# Substitutions in a minibinder against a GNAT acetyltransferase

The target is an acetyltransferase (GNAT) domain-containing protein from Bacillota.

Target sequence: MTAYEIKAVQDAELDTCANVIRQSFLTVAKDFGLTPENCPSNGAFMKNERLLAEKEKGNLMYALYADDIIVGFAAIGKLPDGTFTIEKLAVLPEYRHNGYGRVLIDYAKEQIKRLGGTKISIGIIEENIVLKNWYMTNGFKSTGTKVFEHLPFTVGFMEYNL

Starting binder: QIDISGLSPSEEYQILRMIIDNFLEKNDGSDEAIEYLYTEGSELYANGKIDEDTLDALYERIREYR

Predicted structure:
Amino acid sequence: MTAYEIKAVQDAELDTCANVIRQSFLTVAKDFGLTPENCPSNGAFMKNERLLAEKEKGNLMYALYADDIIVGFAAIGKLPDGTFTIEKLAVLPEYRHNGYGRVLIDYAKEQIKRLGGTKISIGIIEENIVLKNWYMTNGFKSTGTKVFEHLPFTVGFMEYNL
Amino acid sequence: QIDISGLSPSEEYQILRMIIDNFLEKNDGSDEAIEYLYTEGSELYANGKIDEDTLDALYERIREYR
């Protein structure tokens, strides 16, 4: 693993982070048939102003640097019931399989712990078996699946207890 | 009509937020789309499907689209 650093995202870096998110999620969107028409909210289609809005409402955002550039991203949000979530976990396709996803999720878990969080809840594309197995390897457990008429995939719910 | 039965409050919010985001993006954040979502959220709350904290968070999400 090359040298890396994780830093809190500043406003000046948000456009770069949005591009990292889009490039990371585009590979998944293609694999699972997500389009701007059927799932415009997917990270592959993220608008820069949406990421700024999420930061302004209080989501904590972190960028992973390797080779002096941002190659990964993760955000932490607090849900209305006090449970935390990890959002837009992304690694540029050409930087995958270097352990950066694990570095980011471990960092996010530690930040949530420091904030007093006791549980992380996420929703994934259930059909994405590789991603589901990766989360399980990282200590997440499935809590159920559900199909919604309004979404073009089965939602797999997972959680991690701190 | 959305069926959120069997979900925890955190799971309910995550799903409803995703549906709201998709709907508003598809409708360019129009006043009609926003009004529709406020009405649907109010109905979920009135029928006991979501709690007040979840409703408030969804309304704040809708306001982010202006």

Every structure here, and every verdict on whether binding rises, falls or holds, is computed rather than measured.

## Q14→S/M18→A

Q: What happens when Q14→S/M18→A shortens two side chains on the binder's first helix?

A: Computed binding goes down sharply. Q14 hydrogen-bonds to target T85 and S121, and M18 rests against target L151. The candidate cannot be placed reliably, perhaps because the smaller residues fall short of these partners. The starting binder remains the parent sequence, on which further substitutions are made.

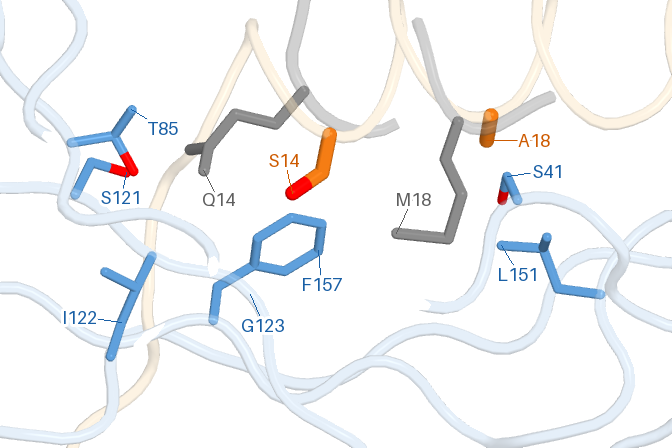
Q14→S/M18→A laid onto the earlier pose near target T85, S121 and L151, with old side chains gray, new ones orange and target residues blue. In every panel, a dashed line is a polar contact in that particular model; the discussion ignores those that don't recur across predictions.

## E11→Q/I15→A

Q: How does the binder fare with E11→Q/I15→A on the same helix?

A: Computed binding goes up. Q11 keeps glutamate's contacts with target T143 and F157 and adds a hydrogen bond to the T143 backbone, plausibly because an amide can donate one. A15 still meets target F148 and F157, while binder M18 takes over its contact with target V155. Either substitution could be responsible, and both enter the parent sequence.

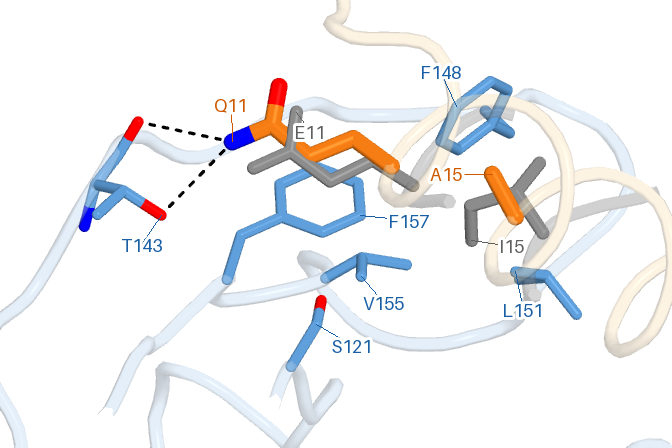
E11→Q/I15→A beside target T143, F148, V155 and F157.

## I19→G/R61→K

Q: What follows from I19→G/R61→K, on the first and third helices?

A: Computed binding drops steeply, and no dependable bound arrangement emerges. Glycine removes the side chain that nestles against target F148, H150 and L151, and may also loosen the helix. Lysine keeps the charge with which R61 pairs with target E54, so I19→G seems the likelier cause.

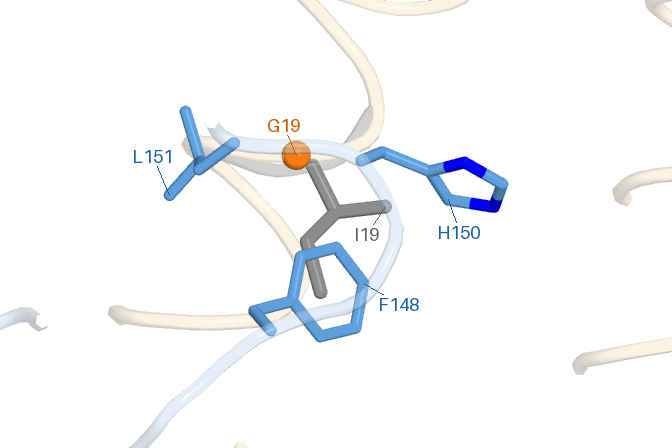
I19→G with target F148, H150 and L151.

## N22→Y/E25→R

Q: Late in the first helix, what does N22→Y/E25→R do?

A: It brings computed binding down. Tyrosine reaches target H150, L151 and P152 but gives up asparagine's hydrogen bonds to target N38 and S41. R25 bonds to the backbone of target P36, yet replaces a salt bridge to target K47 with a probably repulsive like charge.

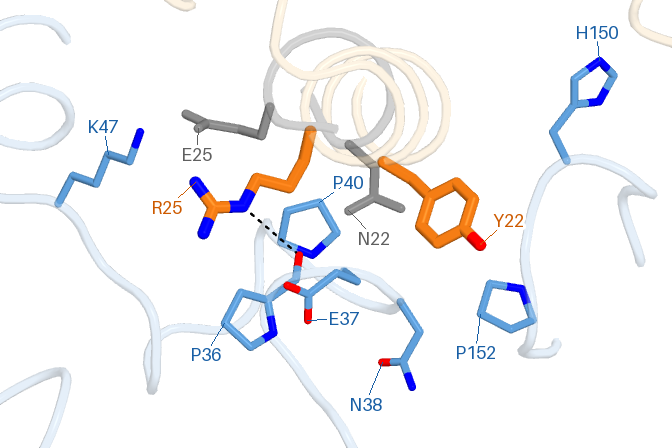
N22→Y/E25→R near target P36, N38, K47 and H150.

## Q11→Y/R61→Y

Q: How do the two tyrosines of Q11→Y/R61→Y compare with the parent sequence?

A: Computed binding goes far down. Y11 hydrogen-bonds to target T143 and E159 but loses the T143 backbone. Y61 trades the salt bridge with target E54 for a hydrogen bond to target R50. Binder I2 also leaves target F148 and H150, so the cost may be spread over several sites.

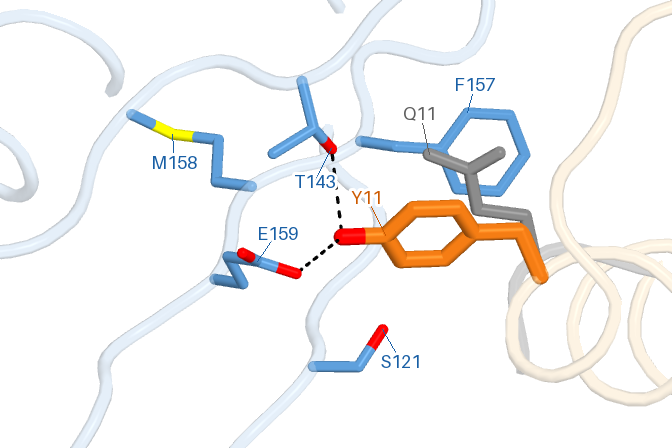
Q11→Y beside target T143, F157 and E159.

## D21→H/A57→I

Q: Which way does D21→H/A57→I move computed binding?

A: Down, by a wide margin. H21 lies against target S41 and R50, where aspartate only grazes S41. On the third helix, however, I57 loses alanine's contact with target P80, suggesting that a bulky, branched residue fits poorly there.

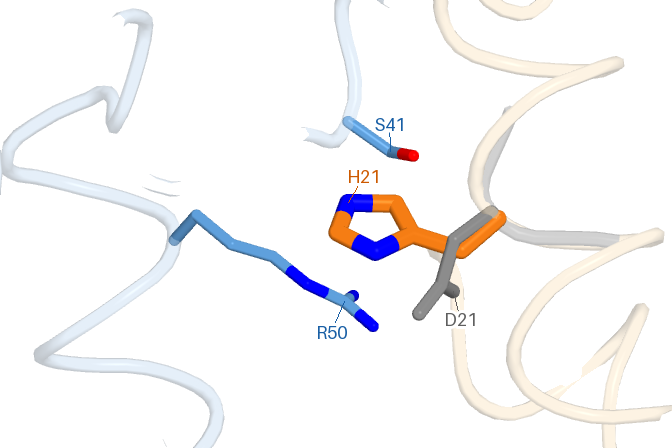
D21→H with target S41 and R50.

## Q14→I/K26→A

Q: What comes of two nonpolar substitutions in the first helix, Q14→I/K26→A?

A: Computed binding rises. I14 gives up glutamine's hydrogen bonds but fits among target L79, S121, I122 and F157, a largely hydrophobic patch that plausibly suits it better. A26 loses most of lysine's contact with target N38 and P40. Neither substitution is tested alone, and both join the parent sequence.

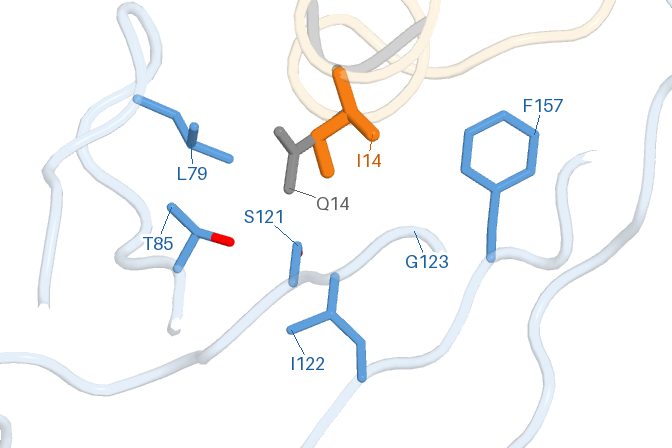
Q14→I among target L79, S121, I122 and F157.

## I2→V/Y13→R

Q: How does this parent sequence respond to I2→V/Y13→R?

A: Its computed binding falls heavily. In the binder's opening loop, the shorter V2 loses target F148 and only brushes H150. On the first helix, R13 keeps target P80 but loses L79. Both substitutions thin the nonpolar contact, which may explain the fall.

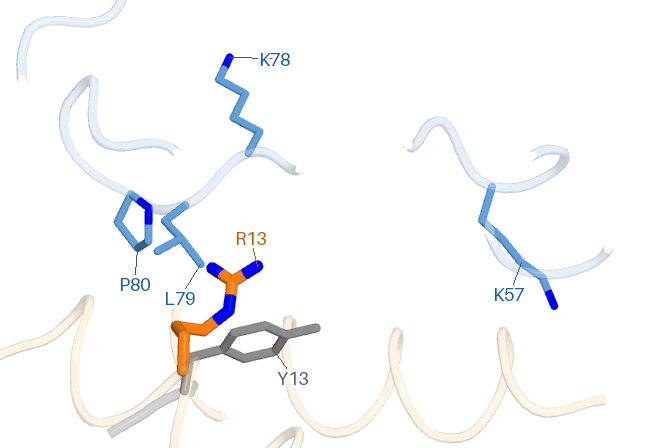
Y13→R near target L79 and P80.

## S10→W/N22→M

Q: What if S10→W/N22→M makes two polar positions hydrophobic?

A: Computed binding is about level, and the parent sequence stays. W10 exchanges a backbone hydrogen bond with target D81 for contact with target S121 and F157. M22 loses asparagine's hydrogen bonds but still touches target C39, P40 and L151. Nonpolar burial may offset the lost bonds.

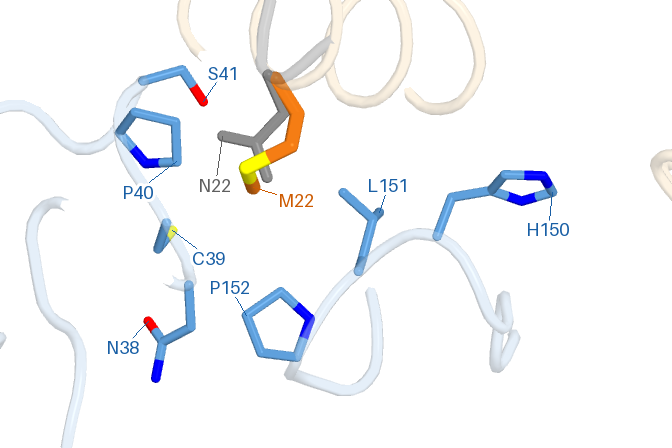
N22→M beside target C39, P40, S41 and L151.

## A57→V/E60→A

Q: On the third helix, what is the effect of A57→V/E60→A?

A: Computed binding goes down. Valine meets target P80 as alanine does, gaining no new partner. A60 loses glutamate's contact with target K57, and with it, presumably, some attraction between opposite charges.

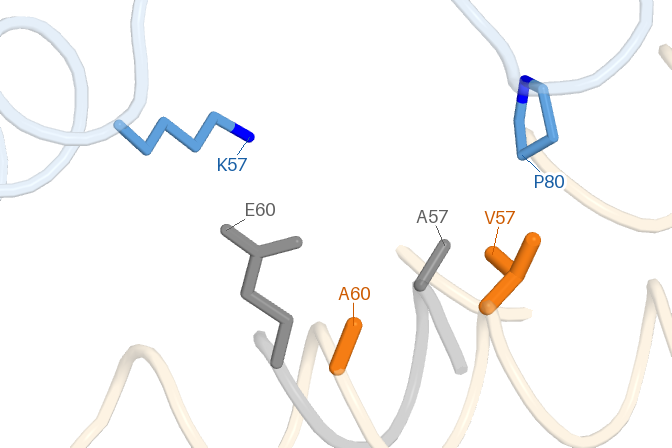
A57→V/E60→A with target K57 and P80.

## D3→M/A15→I

Q: How does D3→M/A15→I, which returns isoleucine to position 15, turn out?

A: There is a large drop in computed binding. M3 cannot make aspartate's salt bridge to target K146. I15 touches target F148 and L151 rather than F148 and F157, and binder I2 loses its contacts. The missing charge, crowding at position 15, or both could be responsible.

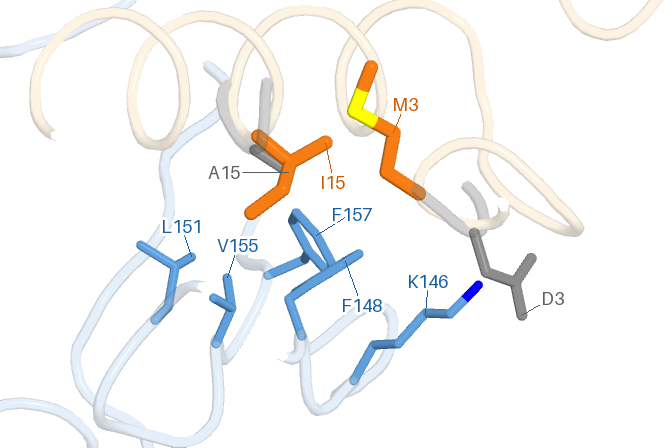
D3→M/A15→I near target K146, F148, L151 and F157.

## Q11→H/D53→I

Q: Does Q11→H/D53→I change computed binding?

A: Yes, it goes down. H11 hydrogen-bonds to target T143 and E159 but, like tyrosine, misses the T143 backbone. On the third helix, I53 settles against target P80, apparently too little to compensate.

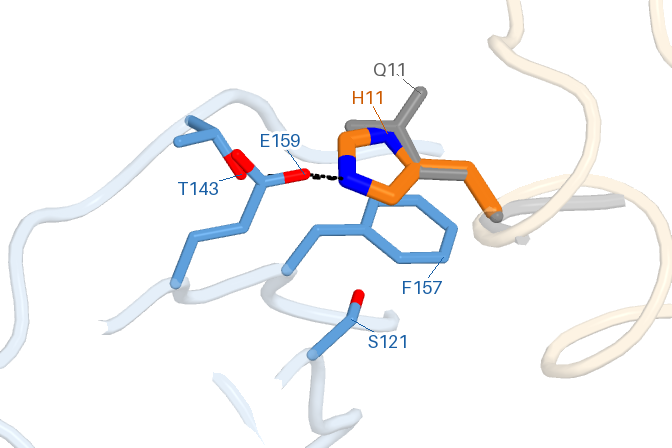
Q11→H beside target T143, F157 and E159.

## P9→G/E64→M

Q: Where does P9→G/E64→M leave the binder?

A: Computed binding is essentially unchanged, so the parent sequence is kept. G9, at the start of the first helix, nearly loses touch with target D81. M64 replaces salt bridges to target R50 and K57 with packing along target A53, E54 and K57, possibly an even trade.

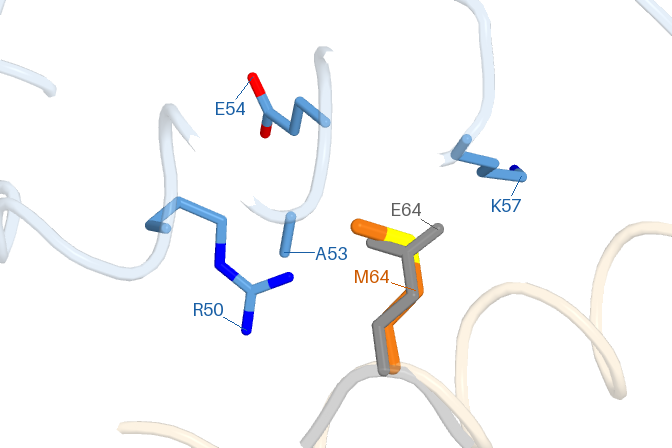
E64→M with target R50, A53, E54 and K57.

## S5→E/Q11→L

Q: What results from S5→E/Q11→L?

A: Computed binding goes down a long way. Position 5 bonds to target K146 through its own backbone, and glutamate preserves that. Leucine still touches target F157, but its side chain cannot hydrogen-bond to target T143, which points to a need for polarity at position 11.

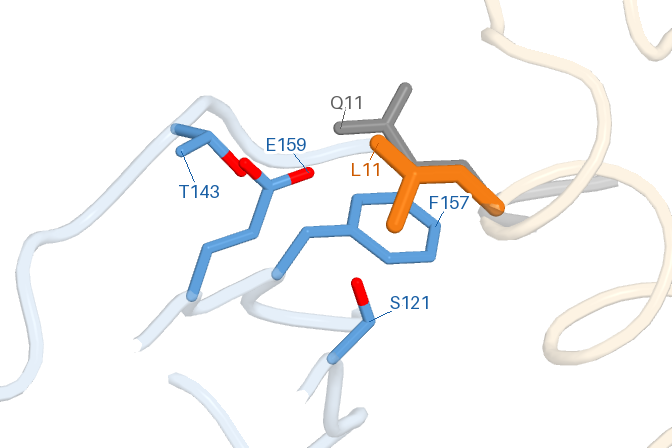
Q11→L near target T143 and F157.

## Q11→H/Y13→D

Q: How does a candidate carrying Q11→H/Y13→D perform?

A: Its computed binding is much lower. Histidine again lacks the bond to the backbone of target T143. D13 stays against target L79 and P80 and bonds to the D81 backbone, but it replaces an aromatic ring with a negative charge that D81 probably repels.

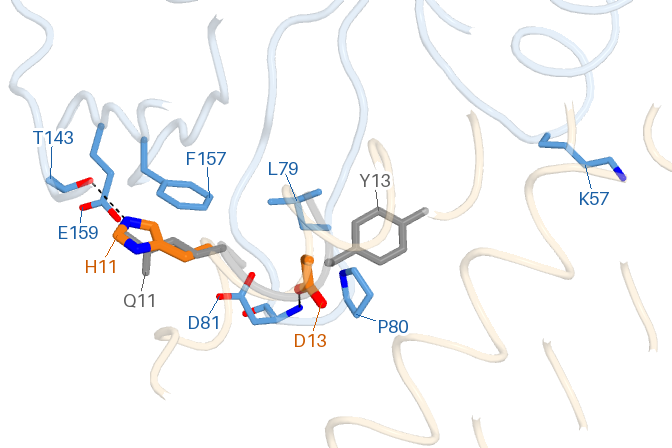
Q11→H/Y13→D with target L79, P80, D81 and T143.

## D3→Y/Q11→Y

Q: What do the aromatic rings of D3→Y/Q11→Y do?

A: They send computed binding sharply down. Y3 hardly reaches target K146, and the salt bridge is gone. Y11 lies against target S121, T143 and F157 and bonds to T143 and E159, yet again misses the backbone. Its broader contact seems not to repay these losses.

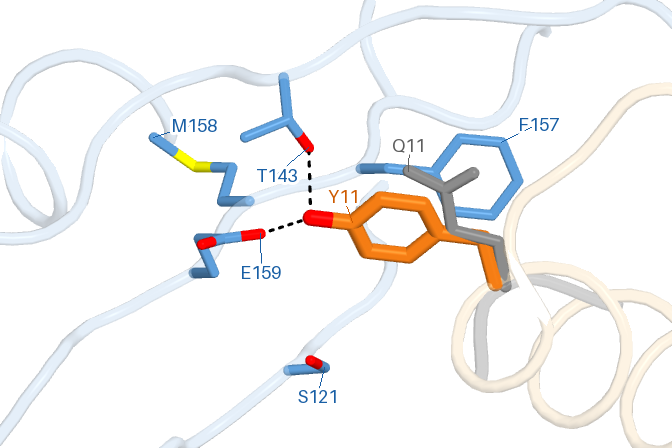
Q11→Y among target S121, T143, F157 and E159.

## I4→M/E25→I

Q: What is the outcome of I4→M/E25→I?

A: Computed binding declines. Loop position 4 only skims target K146 and F148 with either residue. I25 stays against target P40 and S41 but forfeits the salt bridge to K47, a plausible cause. Binder Q11 also loses its bond to the backbone of target T143.

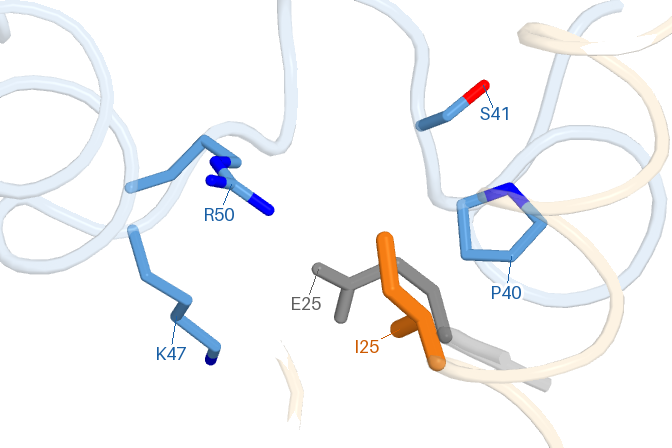
E25→I beside target P40, S41 and K47.

## N22→D/R61→Q

Q: What happens when N22→D/R61→Q makes the binder more negative?

A: Computed binding goes down. D22 keeps the hydrogen bonds to target S41 but loses the one to the N38 backbone, perhaps for lack of a donor. Q61 hydrogen-bonds to target E54 and K57 in place of the E54 salt bridge, and nearby binder E64 loses its own salt bridges.

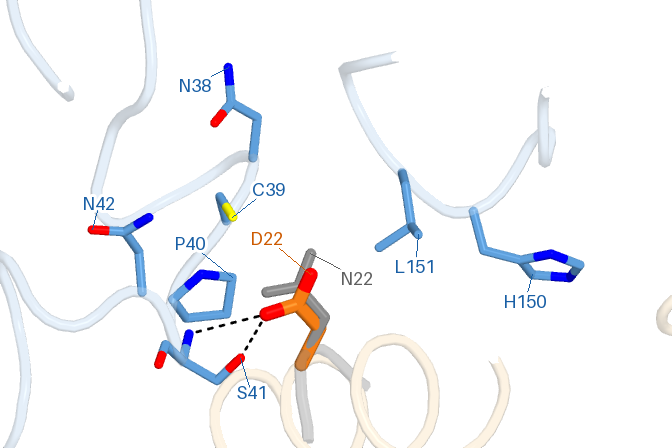
N22→D near target N38, C39, P40 and S41.

## L7→I/E25→R

Q: How does L7→I/E25→R compare with the parent sequence?

A: Computed binding goes down steeply. In the opening loop, I7 keeps leucine's partners, target K146 and F157, although binder I14 loses F157. R25 bonds to the backbones of target P40 and F45 but again sets a positive charge beside target K47, which probably outweighs those bonds.

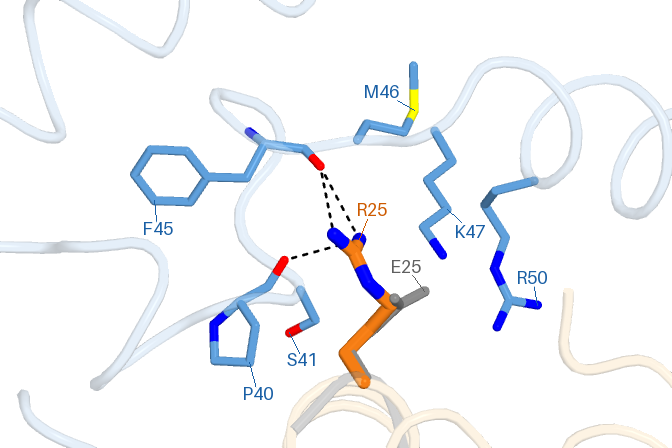
E25→R with target P40, F45 and K47.

## E11→Q/Q14→I/I15→A/K26→A

The design with the best computed binding carries these four substitutions, and its interface is modelled with confidence.

Final binder: QIDISGLSPSQEYIALRMIIDNFLEANDGSDEAIEYLYTEGSELYANGKIDEDTLDALYERIREYR

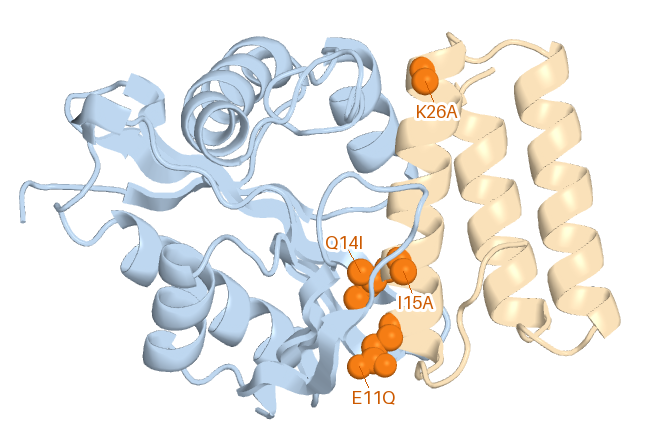
The whole final complex, with the target pale blue, the binder pale orange and the side chains that differ from the start as orange spheres.

## What this target wants from a binder

Substitutions always come in pairs here, so preferences at single positions are inferences. The predictions favor a first helix with a hydrophobic face: isoleucine at 14 against target L79, I122 and F157, a small alanine at 15, and substantial side chains at 18 and 19 near target L151. An aromatic Y13 covers target L79 and P80, while loop residue I2 meets target F148 and H150.

Around that face, they favor well-matched polar groups: glutamine at 11 to reach the backbone of target T143, acidic residues at 3 and 25 for target K146 and K47, and arginine at 61 for target E54. Positions 9, 10 and 64 look more tolerant, and 22 appears to accept methionine as well as asparagine.

The predictions argue against shrinking positions 14, 18 and 19, enlarging 15 or 57, putting tyrosine, histidine or leucine at 11, and placing like charges next to target K47 or D81.